Reshaping an antibody Fv against a bacterial acyl carrier protein

The starting design is an antibody Fv that lies across the helices of a bacterial acyl carrier protein and reaches into the neighbouring loops.

Target sequence: MDAQTLHDKLTGVFRAVFGSDTLTVTDATTAADVEGWDSLAQINLVVGAEEAFAVRFAVAEIRALKDVGGFKALIATKIQAAGR

Starting design: VH: QVQLQQSDAELVKPGASVKISCKASGYKFGLSIIHWAKQKPEQGLEWIGYIYTFEDIIKYNEKFKGKATLTADKSSSTAYMQLNSLTSEDSAVYFCKRLNFQHWGQGTTLTVSS VL: DIQMTQSPASLSVSVGETVTITCRASENISFKLAWYQQKQGKSPQLLVYAADELVDGVPSRFSGSGSGTQYSLKINSLQSEDFGSYYCQHLRYTPGTFGGGTRLEIK

Predicted starting complex, target first:
Amino acid sequence: MDAQTLHDKLTGVFRAVFGSDTLTVTDATTAADVEGWDSLAQINLVVGAEEAFAVRFAVAEIRALKDVGGFKALIATKIQAAGR
Amino acid sequence: QVQLQQSDAELVKPGASVKISCKASGYKFGLSIIHWAKQKPEQGLEWIGYIYTFEDIIKYNEKFKGKATLTADKSSSTAYMQLNSLTSEDSAVYFCKRLNFQHWGQGTTLTVSS
Amino acid sequence: DIQMTQSPASLSVSVGETVTITCRASENISFKLAWYQQKQGKSPQLLVYAADELVDGVPSRFSGSGSGTQYSLKINSLQSEDFGSYYCQHLRYTPGTFGGGTRLEIK
């Protein structure tokens, strides 16, 4: 999966969780940058990404995330590890 | 503010089909993940499947493959679950919900009786 | 599929008592567990996610704990509004299966 496709799919997950068709994210985007990104929204983002990308994350990996760029890197790593 | 309104209770005969609706408001439906669950009075909750309307991804619990068909109509902001070849074992309350945890519909009671 | 064994199936208790409900998973679910409360005739309501994170607005007398395959929901100083059914759900893999439920009744 190329980087733009991954970014677009992840943006879709964000939009679904926050109910916004205009929300955009960048690699530098953090929870402070998005209204309503609390702990529950974060769990929905994680579970939504697991479903959208057919990957699984450990709790420790999720707790280590700082921004969207880190999330994209983690997703890419999981996809590659699954031979996709 | 997010609301899911399900269709009314159904009383149907064995062998029939039924289509339960789940109409969404308060968010952009084309960007939805809608899950469906079954609840029988003494057997708890069972996950049926989900539809991810943004990517046109549909996933089923193996137990419900062939029994349930999930669809969505973005123009009406409505998700649907069709249940085929109904038996008394299909009598239950069926819920739709947005995302994994949140925003459940009120439930649709299905009674299959001869 | 991961099987969730929830116990007890029912409990008769008085207001003010402390209640513990348990869920055992057939394999490690790595804290990916949610607890729901369901009042009769209503849809389930999320109480706890990620094993121990309370949803905003849930009273602090509720707490979740556990790890690996063993998880618990504790209700301290039970109130009359706490009676109903309780369910756990794992979210480690699809399908996310539910425990069989615990009916909490007034003694």
């Amino acid at each position: 999966m190329d980087a733009q496709t991954l970014h677009d799919k992840l943006t879709g997950v964000f939009r679904a969780v926050f109910g916004s068709d205009t929300l955009t994210v960048t690699d530098a985007t953090t929870a402070a940058d998005v209204e309503g990104w609390d702990s529950l929204a974060q769990i929905n983002l994680v579970v939504g990404a697991e479903e959208a990308f057919a990957v699984r994350f450990a709790v420790a990996e999720i707790r280590a995330l700082k921004d969207v760029g880190g999330f994209k890197a983690l997703i890419a790593t999981k996809i590659q590890a699954a031979g996709r | 503010q997010v609301q899911l309104q399900q269709s009314d209770a159904e009383l149907v005969k064995p062998g029939a089909s039924v289509k339960i609706s789940c109409k969404a408001s308060g968010y952009k439906f084309g960007l939805s993940i809608i899950h469906w669950a079954k609840q029988k009075p003494e057997q708890g909750l069972e996950w049926i499947g989900y539809i991810y309307t943004f990517e046109d991804i549909i996933k089923y619990n193996e137990k419900f493959k062939g029994k349930a068909t999930l669809t969505a109509d973005k123009s009406s902001s409505t998700a649907y679950m069709q249940l085929n070849s109904l038996t008394s074992e299909d009598s239950a309350v069926y819920f739709c919900k947005r995302l994994n945890f949140q925003h459940w519909g009120q439930g649709t009671t299905l009674t299959v009786s001869s | 599929d991961i099987q969730m064994t929830q116990s007890p199936a029912s409990l008769s208790v008085s207001v003010g008592e402390t209640v513990t409900i348990t869920c055992r998973a057939s394999e490690n679910i790595s804290f990916k567990l949610a607890w729901y409360q369901q009042k009769q005739g209503k849809s389930p309501q999320l109480l706890v996610y990620a094993a121990d994170e309370l949803v905003d607005g849930v009273p602090s007398r509720f707490s979740g704990s556990g790890s690996g395959t063993q998880y618990s929901l504790k209700i301290n100083s039970l109130q009359s509004e706490d009676f109903g059914s309780y369910y756990c759900q794992h979210l480690r893999y699809t399908p996310g299966t539910f425990g069989g439920g615990t009916r909490l009744e007034i003694k």

Binder residues are labelled VH or VL and numbered sequentially along each chain, and residues without a chain label belong to the target. All structures and changes in binding described here come from a computational model that scores predicted interfaces, and none is measured.

CDR-H3 runs across the target from Ala16 and Val17 to the helix bearing Leu40, Ile43, Asn44 and Val47, which the framework residue VL Tyr49 also meets. CDR-H1 lies by Arg15 and Asp21, and CDR-H2 by Gly12, Glu51 and Ala52. The light-chain loops reach Glu50, Arg56 and Phe57. Each mutant is made from, and compared with, the best design so far, called the parent sequence.

1. Q: What does VH Leu31Val/VL Lys32Arg do? A: It scores above the starting design and becomes the parent sequence. In CDR-H1, the shorter VH Val31 touches Arg15, Ala16 and Asp21, just as leucine does. In CDR-L1, VL Arg32 keeps lysine's salt bridge to Glu50 but lacks its hydrogen bond to the Phe57 backbone. Elsewhere, VH Tyr27 meets Gly19 and VH Phe101 meets Asn44, while VH Lys28 loses its salt bridge to Asp21. The gain may come from a slightly altered fit, and neither mutation can be credited alone.

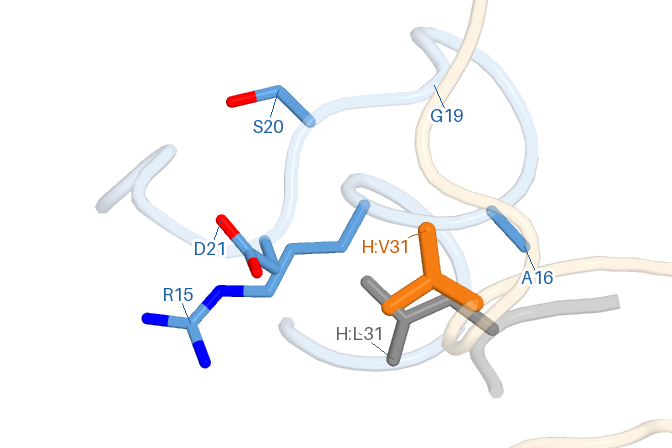
VH Leu31Val beside Arg15, Ala16 and Gly19 to Asp21, with the old side chain gray, the new one orange and target residues blue, as in all the close-ups. Here and below, any dashes link polar atoms that lie close in one sampled model; the text goes by what most predictions agree on, which may be fewer bonds.

2. Q: How does VH Arg98Lys/VL Arg32Tyr fare? A: It is far less likely to bind, by the model, and is dropped. In the parent sequence, VH Arg98 of CDR-H3 hydrogen-bonds to the backbone of Ala16 and Val17, and VL Arg32 pairs with Glu50. The mutant cannot be placed reliably on the target, so its contacts are unknown. Lysine keeps the charge but lacks arginine's broad hydrogen-bonding head, and tyrosine cannot form a salt bridge. Either loss could be responsible.

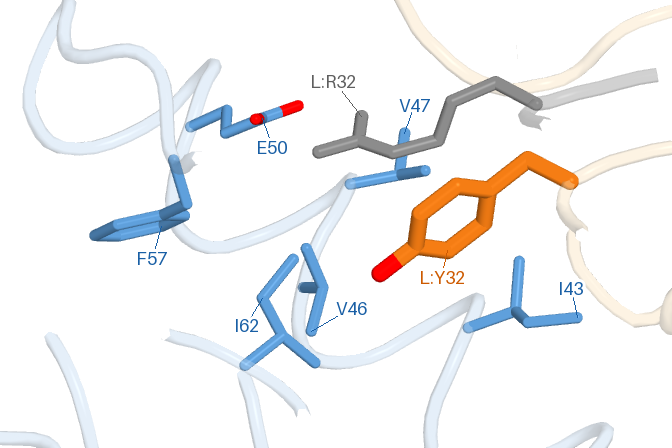
VL Arg32Tyr with Ile43, Val46, Val47, Glu50, Phe57 and Ile62.

3. Q: What follows from VH Leu99Gly, in CDR-H3? A: The mutant scores far below the parent sequence and is discarded. Leucine rests against Val17 and Asn44, spanning two target helices, and with glycine the model finds no dependable arrangement of the complex. Since this is the only mutation, the position clearly matters to the prediction. Removing the side chain probably leaves a gap and loosens the loop.

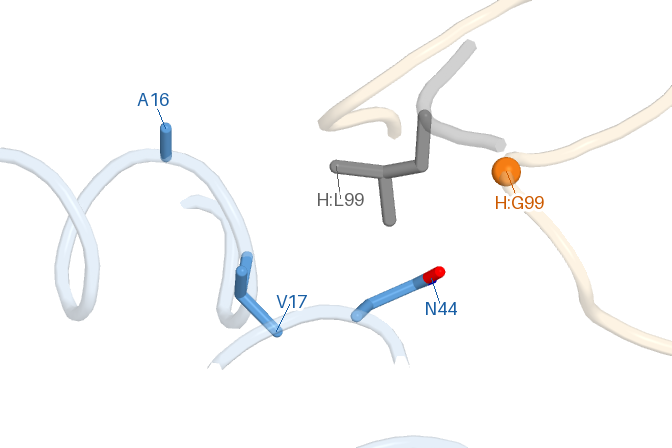
VH Leu99Gly with Ala16, Val17 and Asn44.

4. Q: And VL Phe31Glu, in CDR-L1? A: This mutant is superior by the score and is carried forward. Phenylalanine has no consistent contact with the target, and glutamate only grazes Val59, so the contacts explain little. An acid may suit this edge of the interface better than an unused hydrophobic ring, particularly with Arg63 nearby, although no salt bridge appears.

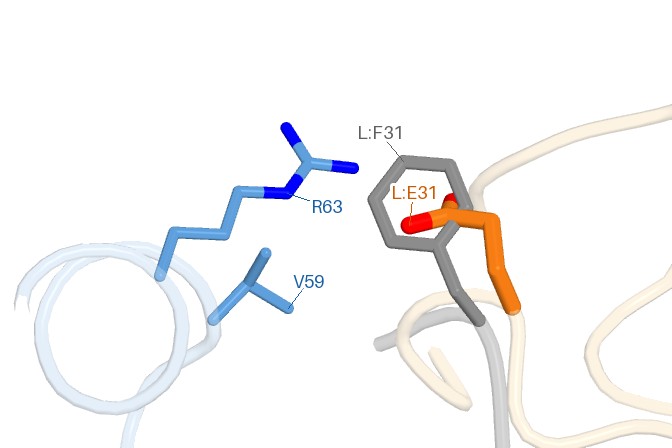
VL Phe31Glu with Val59 and Arg63.

5. Q: How does VH Lys28Arg/VH Asn100Leu compare? A: It is inferior by the score, and the parent sequence stays. In CDR-H1, VH Arg28 forms a salt bridge with Asp21, but lysine's backbone hydrogen bond to Gly19 goes. In CDR-H3, VH Leu100 keeps the contact with Val47 and the main-chain bond to Asn44, but cannot make asparagine's side-chain hydrogen bond to that residue. VL Arg32 bonds to the Phe57 backbone and VH Gln102 reaches Leu40, while VL Asp56 comes near the like-charged Asp38. The lost hydrogen bonds and this repulsion may outweigh the new contacts.

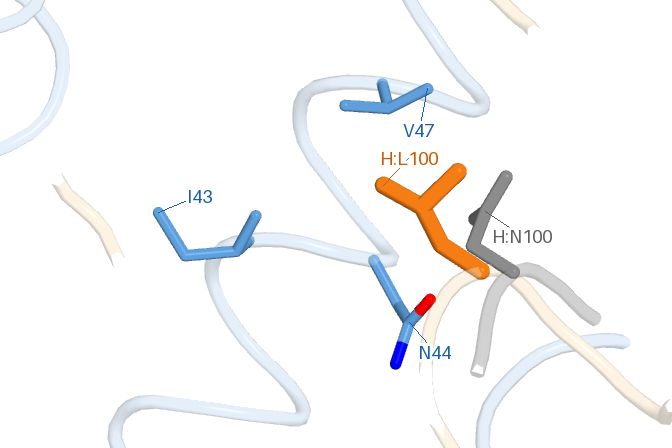
VH Asn100Leu with Ile43, Asn44 and Val47.

6. Q: What happens with VH Tyr52Trp, in CDR-H2? A: The mutant is more likely to bind, by the model, and becomes the parent sequence. Tyrosine only brushes Gly48, Glu51 and Ala52, whereas tryptophan settles against Val13, Gly48 and Ala52. Glycine and alanine leave a shallow hollow on a helix surface, and the larger ring probably fills it more completely.

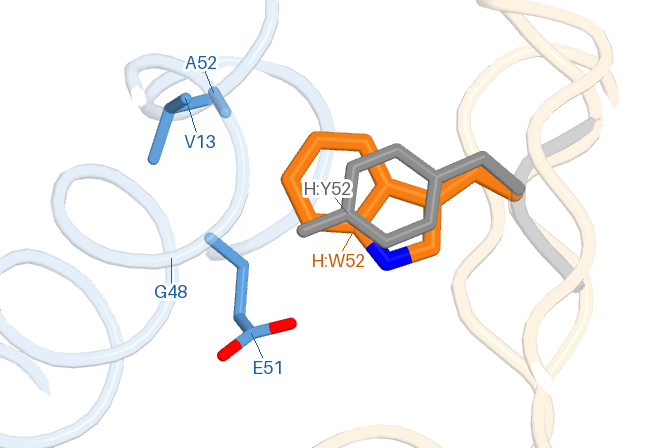
VH Tyr52Trp with Val13, Gly48, Glu51 and Ala52.

7. Q: Where does VH Leu99Thr/VL Tyr93Gly land? A: It scores far below the parent sequence and is set aside. VH Thr99 still touches Asn44 but no longer reaches Val17. In CDR-L3, VL Tyr93 lies against Arg56, which glycine scarcely meets. A restored salt bridge from VH Lys28 to Asp21 does not compensate, nor does packing of VH Gln102 with Leu40 and VL Glu31 with Val59. The result fits a need for hydrophobic reach at VH 99, though losing the tyrosine ring may also contribute.

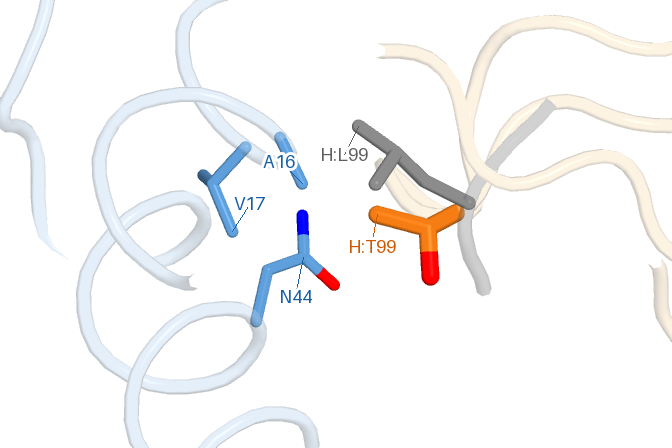
VH Leu99Thr with Ala16, Val17 and Asn44.

8. Q: What comes of VH Arg98Glu/VH Leu99His? A: By the model, this mutant is much less likely to bind, and it is not kept. Its position on the target is too uncertain to read contacts from. Glutamate cannot donate the hydrogen bonds that arginine offers the backbone of Ala16 and Val17, and its charge is poorly suited to carbonyl oxygens. Histidine puts a polar ring where leucine meets Val17. Both are plausible causes.

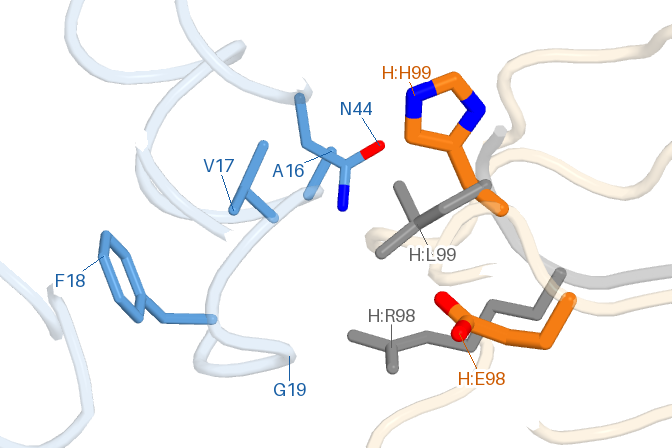
VH Arg98Glu/VH Leu99His laid onto the parent sequence's pose, with Ala16 to Gly19 and Asn44.

9. Q: What is the effect of VH Lys28Pro, in CDR-H1? A: It scores above the parent sequence and replaces it. Proline keeps lysine's packing against Gly19 and Asp21 but gives up the backbone hydrogen bond to Gly19. The contacts alone do not account for the gain. Proline restricts the main chain, so it may hold CDR-H1 in a shape that suits this target loop.

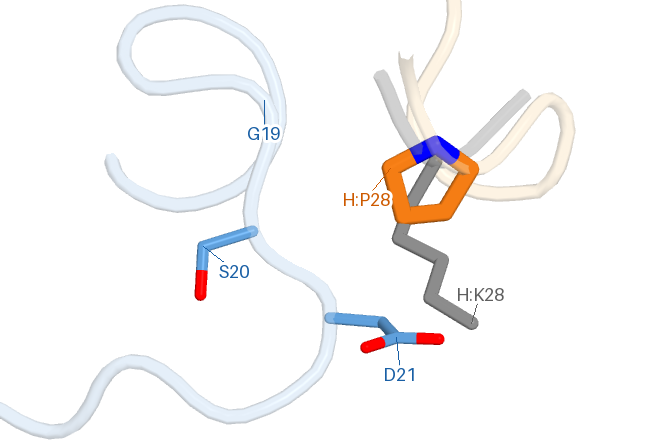
VH Lys28Pro with Gly19, Ser20 and Asp21.

10. Q: How does VH Glu55Phe/VL Ser30Asp perform? A: The pair is superior by the score, and both mutations are retained. In CDR-H2, VH 55 trades a salt bridge with Lys9 for a ring lying against Lys9 and Gly12. In CDR-L1, VL Asp30 sits more closely against Val59 than serine does. VH Trp52 gains Ala16 and loses Glu51, and VH Phe54 leaves Ala16. Covering the flat surface at Gly12 may be worth more than an exposed ion pair, but the two mutations are not tested separately.

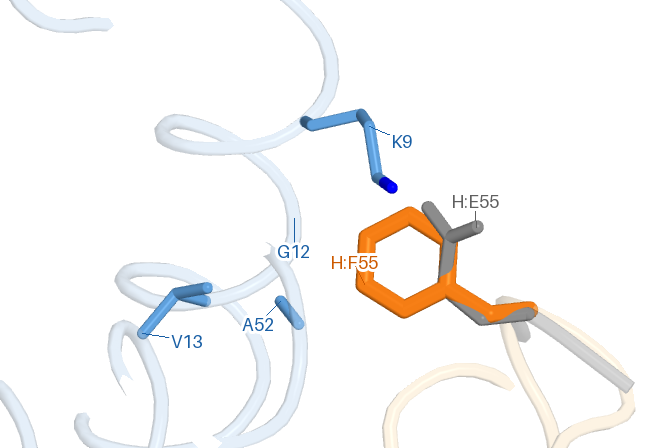
VH Glu55Phe with Lys9, Gly12, Val13 and Ala52.

11. Q: What about VH Asn100Ile/VL Arg92Phe? A: This mutant is less likely to bind, by the model, and is dropped. VH Ile100 still touches Val47 but loses all hydrogen bonding to Asn44. In CDR-L3, VL Phe92 removes a positive charge near Arg56 and bonds to that residue through its own backbone. VH Gln102 also meets Leu40, and VL Thr94 meets Glu51. As these changes look helpful, the likelier cost is at VH 100, in agreement with the earlier leucine mutant.

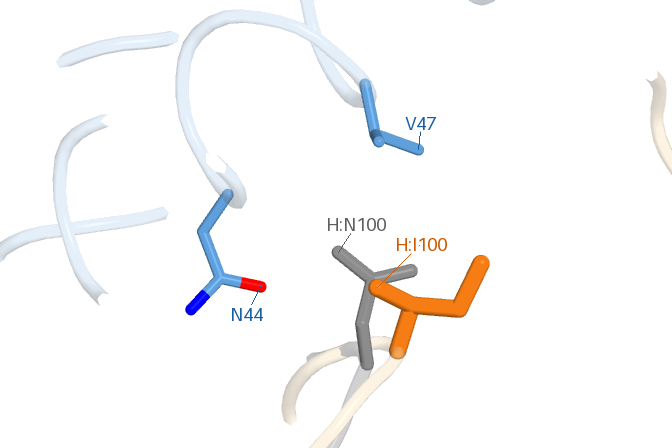
VH Asn100Ile with Asn44 and Val47.

12. Q: What does VH Pro28His/VL Arg92Met bring? A: It scores about level with the parent sequence, which stays in place. Proline lies along Gly19, Ser20 and Asp21, while histidine restores the backbone bond to Gly19 and both touches and hydrogen-bonds to Asp21. VL Met92, like phenylalanine, replaces the repulsion near Arg56 with a main-chain hydrogen bond. These gains may offset the loss of proline's stiffness, or each mutation may simply matter little.

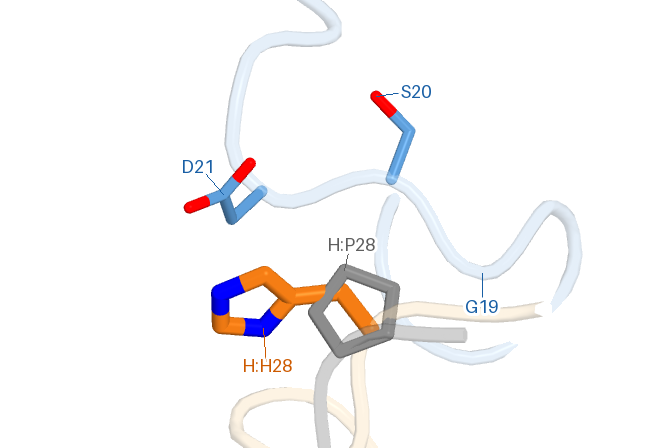
VH Pro28His with Gly19, Ser20 and Asp21.

13. Q: How does the model judge VH Phe55Thr/VH Arg98Trp? A: The mutant is far inferior by the score and is discarded. VH Thr55 makes no lasting contact where phenylalanine covers Lys9 and Gly12. VH Trp98 only skims Ala16 and Val17, without arginine's hydrogen bonds, and VH Trp52 loses Ala16 and Gly48. VH Tyr27 gains bonds to the backbone of Ala16 and Gly19, and VH Gln102 reaches Leu40, but these do not rescue it. Every mutant that replaces VH Arg98 falls steeply, suggesting an anchoring role, although each carries a second mutation.

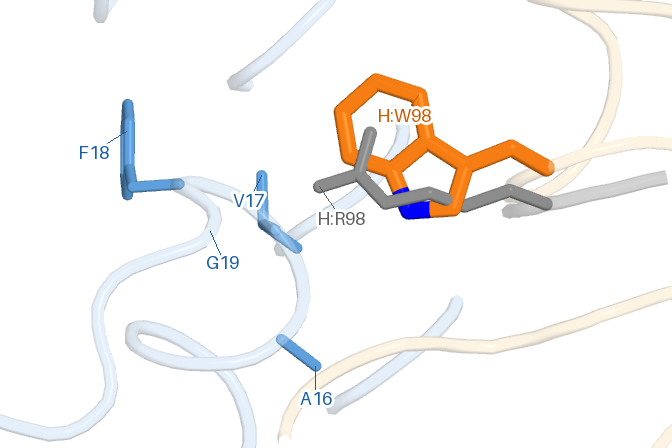
VH Arg98Trp with Ala16, Val17, Phe18 and Gly19.

14. Q: What results from VH Phe101Leu/VL Tyr93Glu? A: It scores below the parent sequence and is not carried forward. In CDR-H3, phenylalanine rests on Leu40, Ile43 and Asn44, which the smaller leucine hardly reaches. VL Glu93 makes only slight contact with Arg56 and forms no salt bridge despite its opposite charge. VH Asn100 also loses its hold on Asn44 and Val47, though VH Gln102 gains Leu40. The rings seem to supply a fit that these replacements cannot, with the share of each unknown.

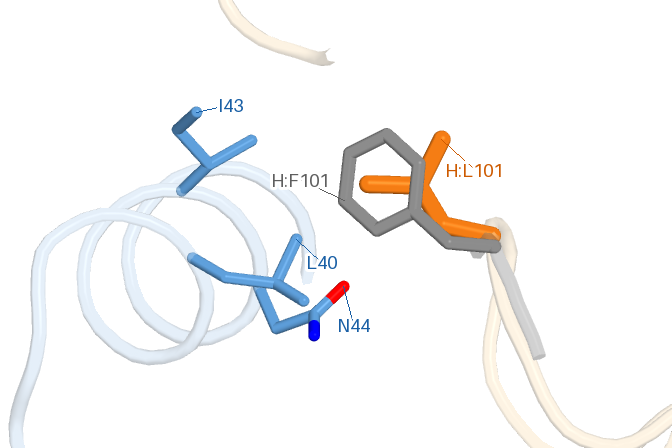
VH Phe101Leu with Leu40, Ile43 and Asn44.

15. Q: How does VH Phe54Tyr/VL Leu91Phe turn out? A: The model rates it more likely to bind, and both mutations are kept. In CDR-H2, VH Tyr54 retains the contact with Gly12 and adds packing and a hydrogen bond with Arg15. In CDR-L3, VL Phe91 lies against Ile43 and Val47, where leucine only grazes Val47. VH Asn100 loses its main-chain bond to Asn44, and VL Asp30 leaves Val59. Both new side chains reach further over the target, so either or both may explain the gain.

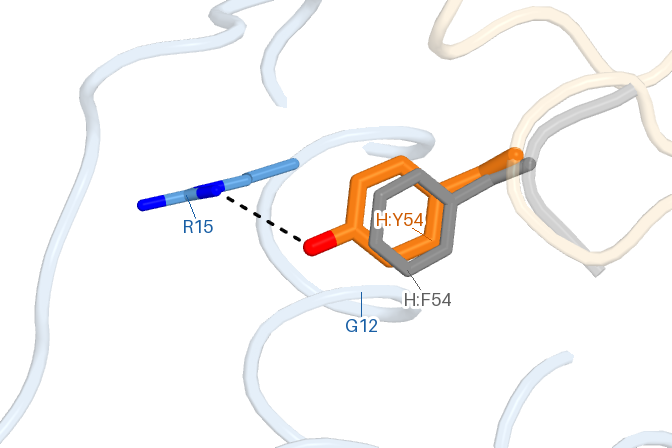
VH Phe54Tyr with Gly12 and Arg15.

That mutant is the best design overall. It scores far above the starting design, and its interface is predicted with confidence. It carries VH Lys28Pro/Leu31Val/Tyr52Trp/Phe54Tyr/Glu55Phe and VL Ser30Asp/Phe31Glu/Lys32Arg/Leu91Phe.

Final design: VH: QVQLQQSDAELVKPGASVKISCKASGYPFGVSIIHWAKQKPEQGLEWIGYIWTYFDIIKYNEKFKGKATLTADKSSSTAYMQLNSLTSEDSAVYFCKRLNFQHWGQGTTLTVSS VL: DIQMTQSPASLSVSVGETVTITCRASENIDERLAWYQQKQGKSPQLLVYAADELVDGVPSRFSGSGSGTQYSLKINSLQSEDFGSYYCQHFRYTPGTFGGGTRLEIK

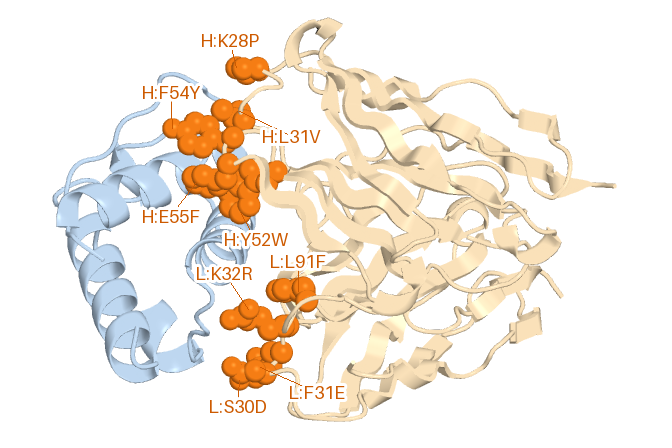
The whole final complex, with the target pale blue, the binder pale orange and the side chains that differ from the start as orange spheres.

For this target, the predictions favor keeping the original CDR-H3. That means VH Arg98 donating hydrogen bonds to the backbone of Ala16 and Val17, hydrophobic VH Leu99 reaching Val17, polar VH Asn100 partnering Asn44, and aromatic VH Phe101 covering Leu40 and Ile43. The case for VH Leu99 is the most direct, because it is changed on its own.

Around this core, they favor rings on the helix surfaces: tryptophan at VH 52 over Gly48 and Ala52 and, on evidence from paired mutations, VH Tyr54 and VH Phe55 around Gly12 and VL Phe91 against Ile43 and Val47. At the edges, proline suits VH 28 and glutamate suits VL 31. The best design also keeps a positive side chain at VL 32 for Glu50, a ring at VL 93 for Arg56, and polar partners for Glu51 in VH Tyr50, VH Lys59 and VL Thr94.

The predictions weigh against shrinking the core side chains, replacing VH Arg98 or making VH 100 hydrophobic, and they do not reward an added salt bridge at the rim when contacts in the core are lost.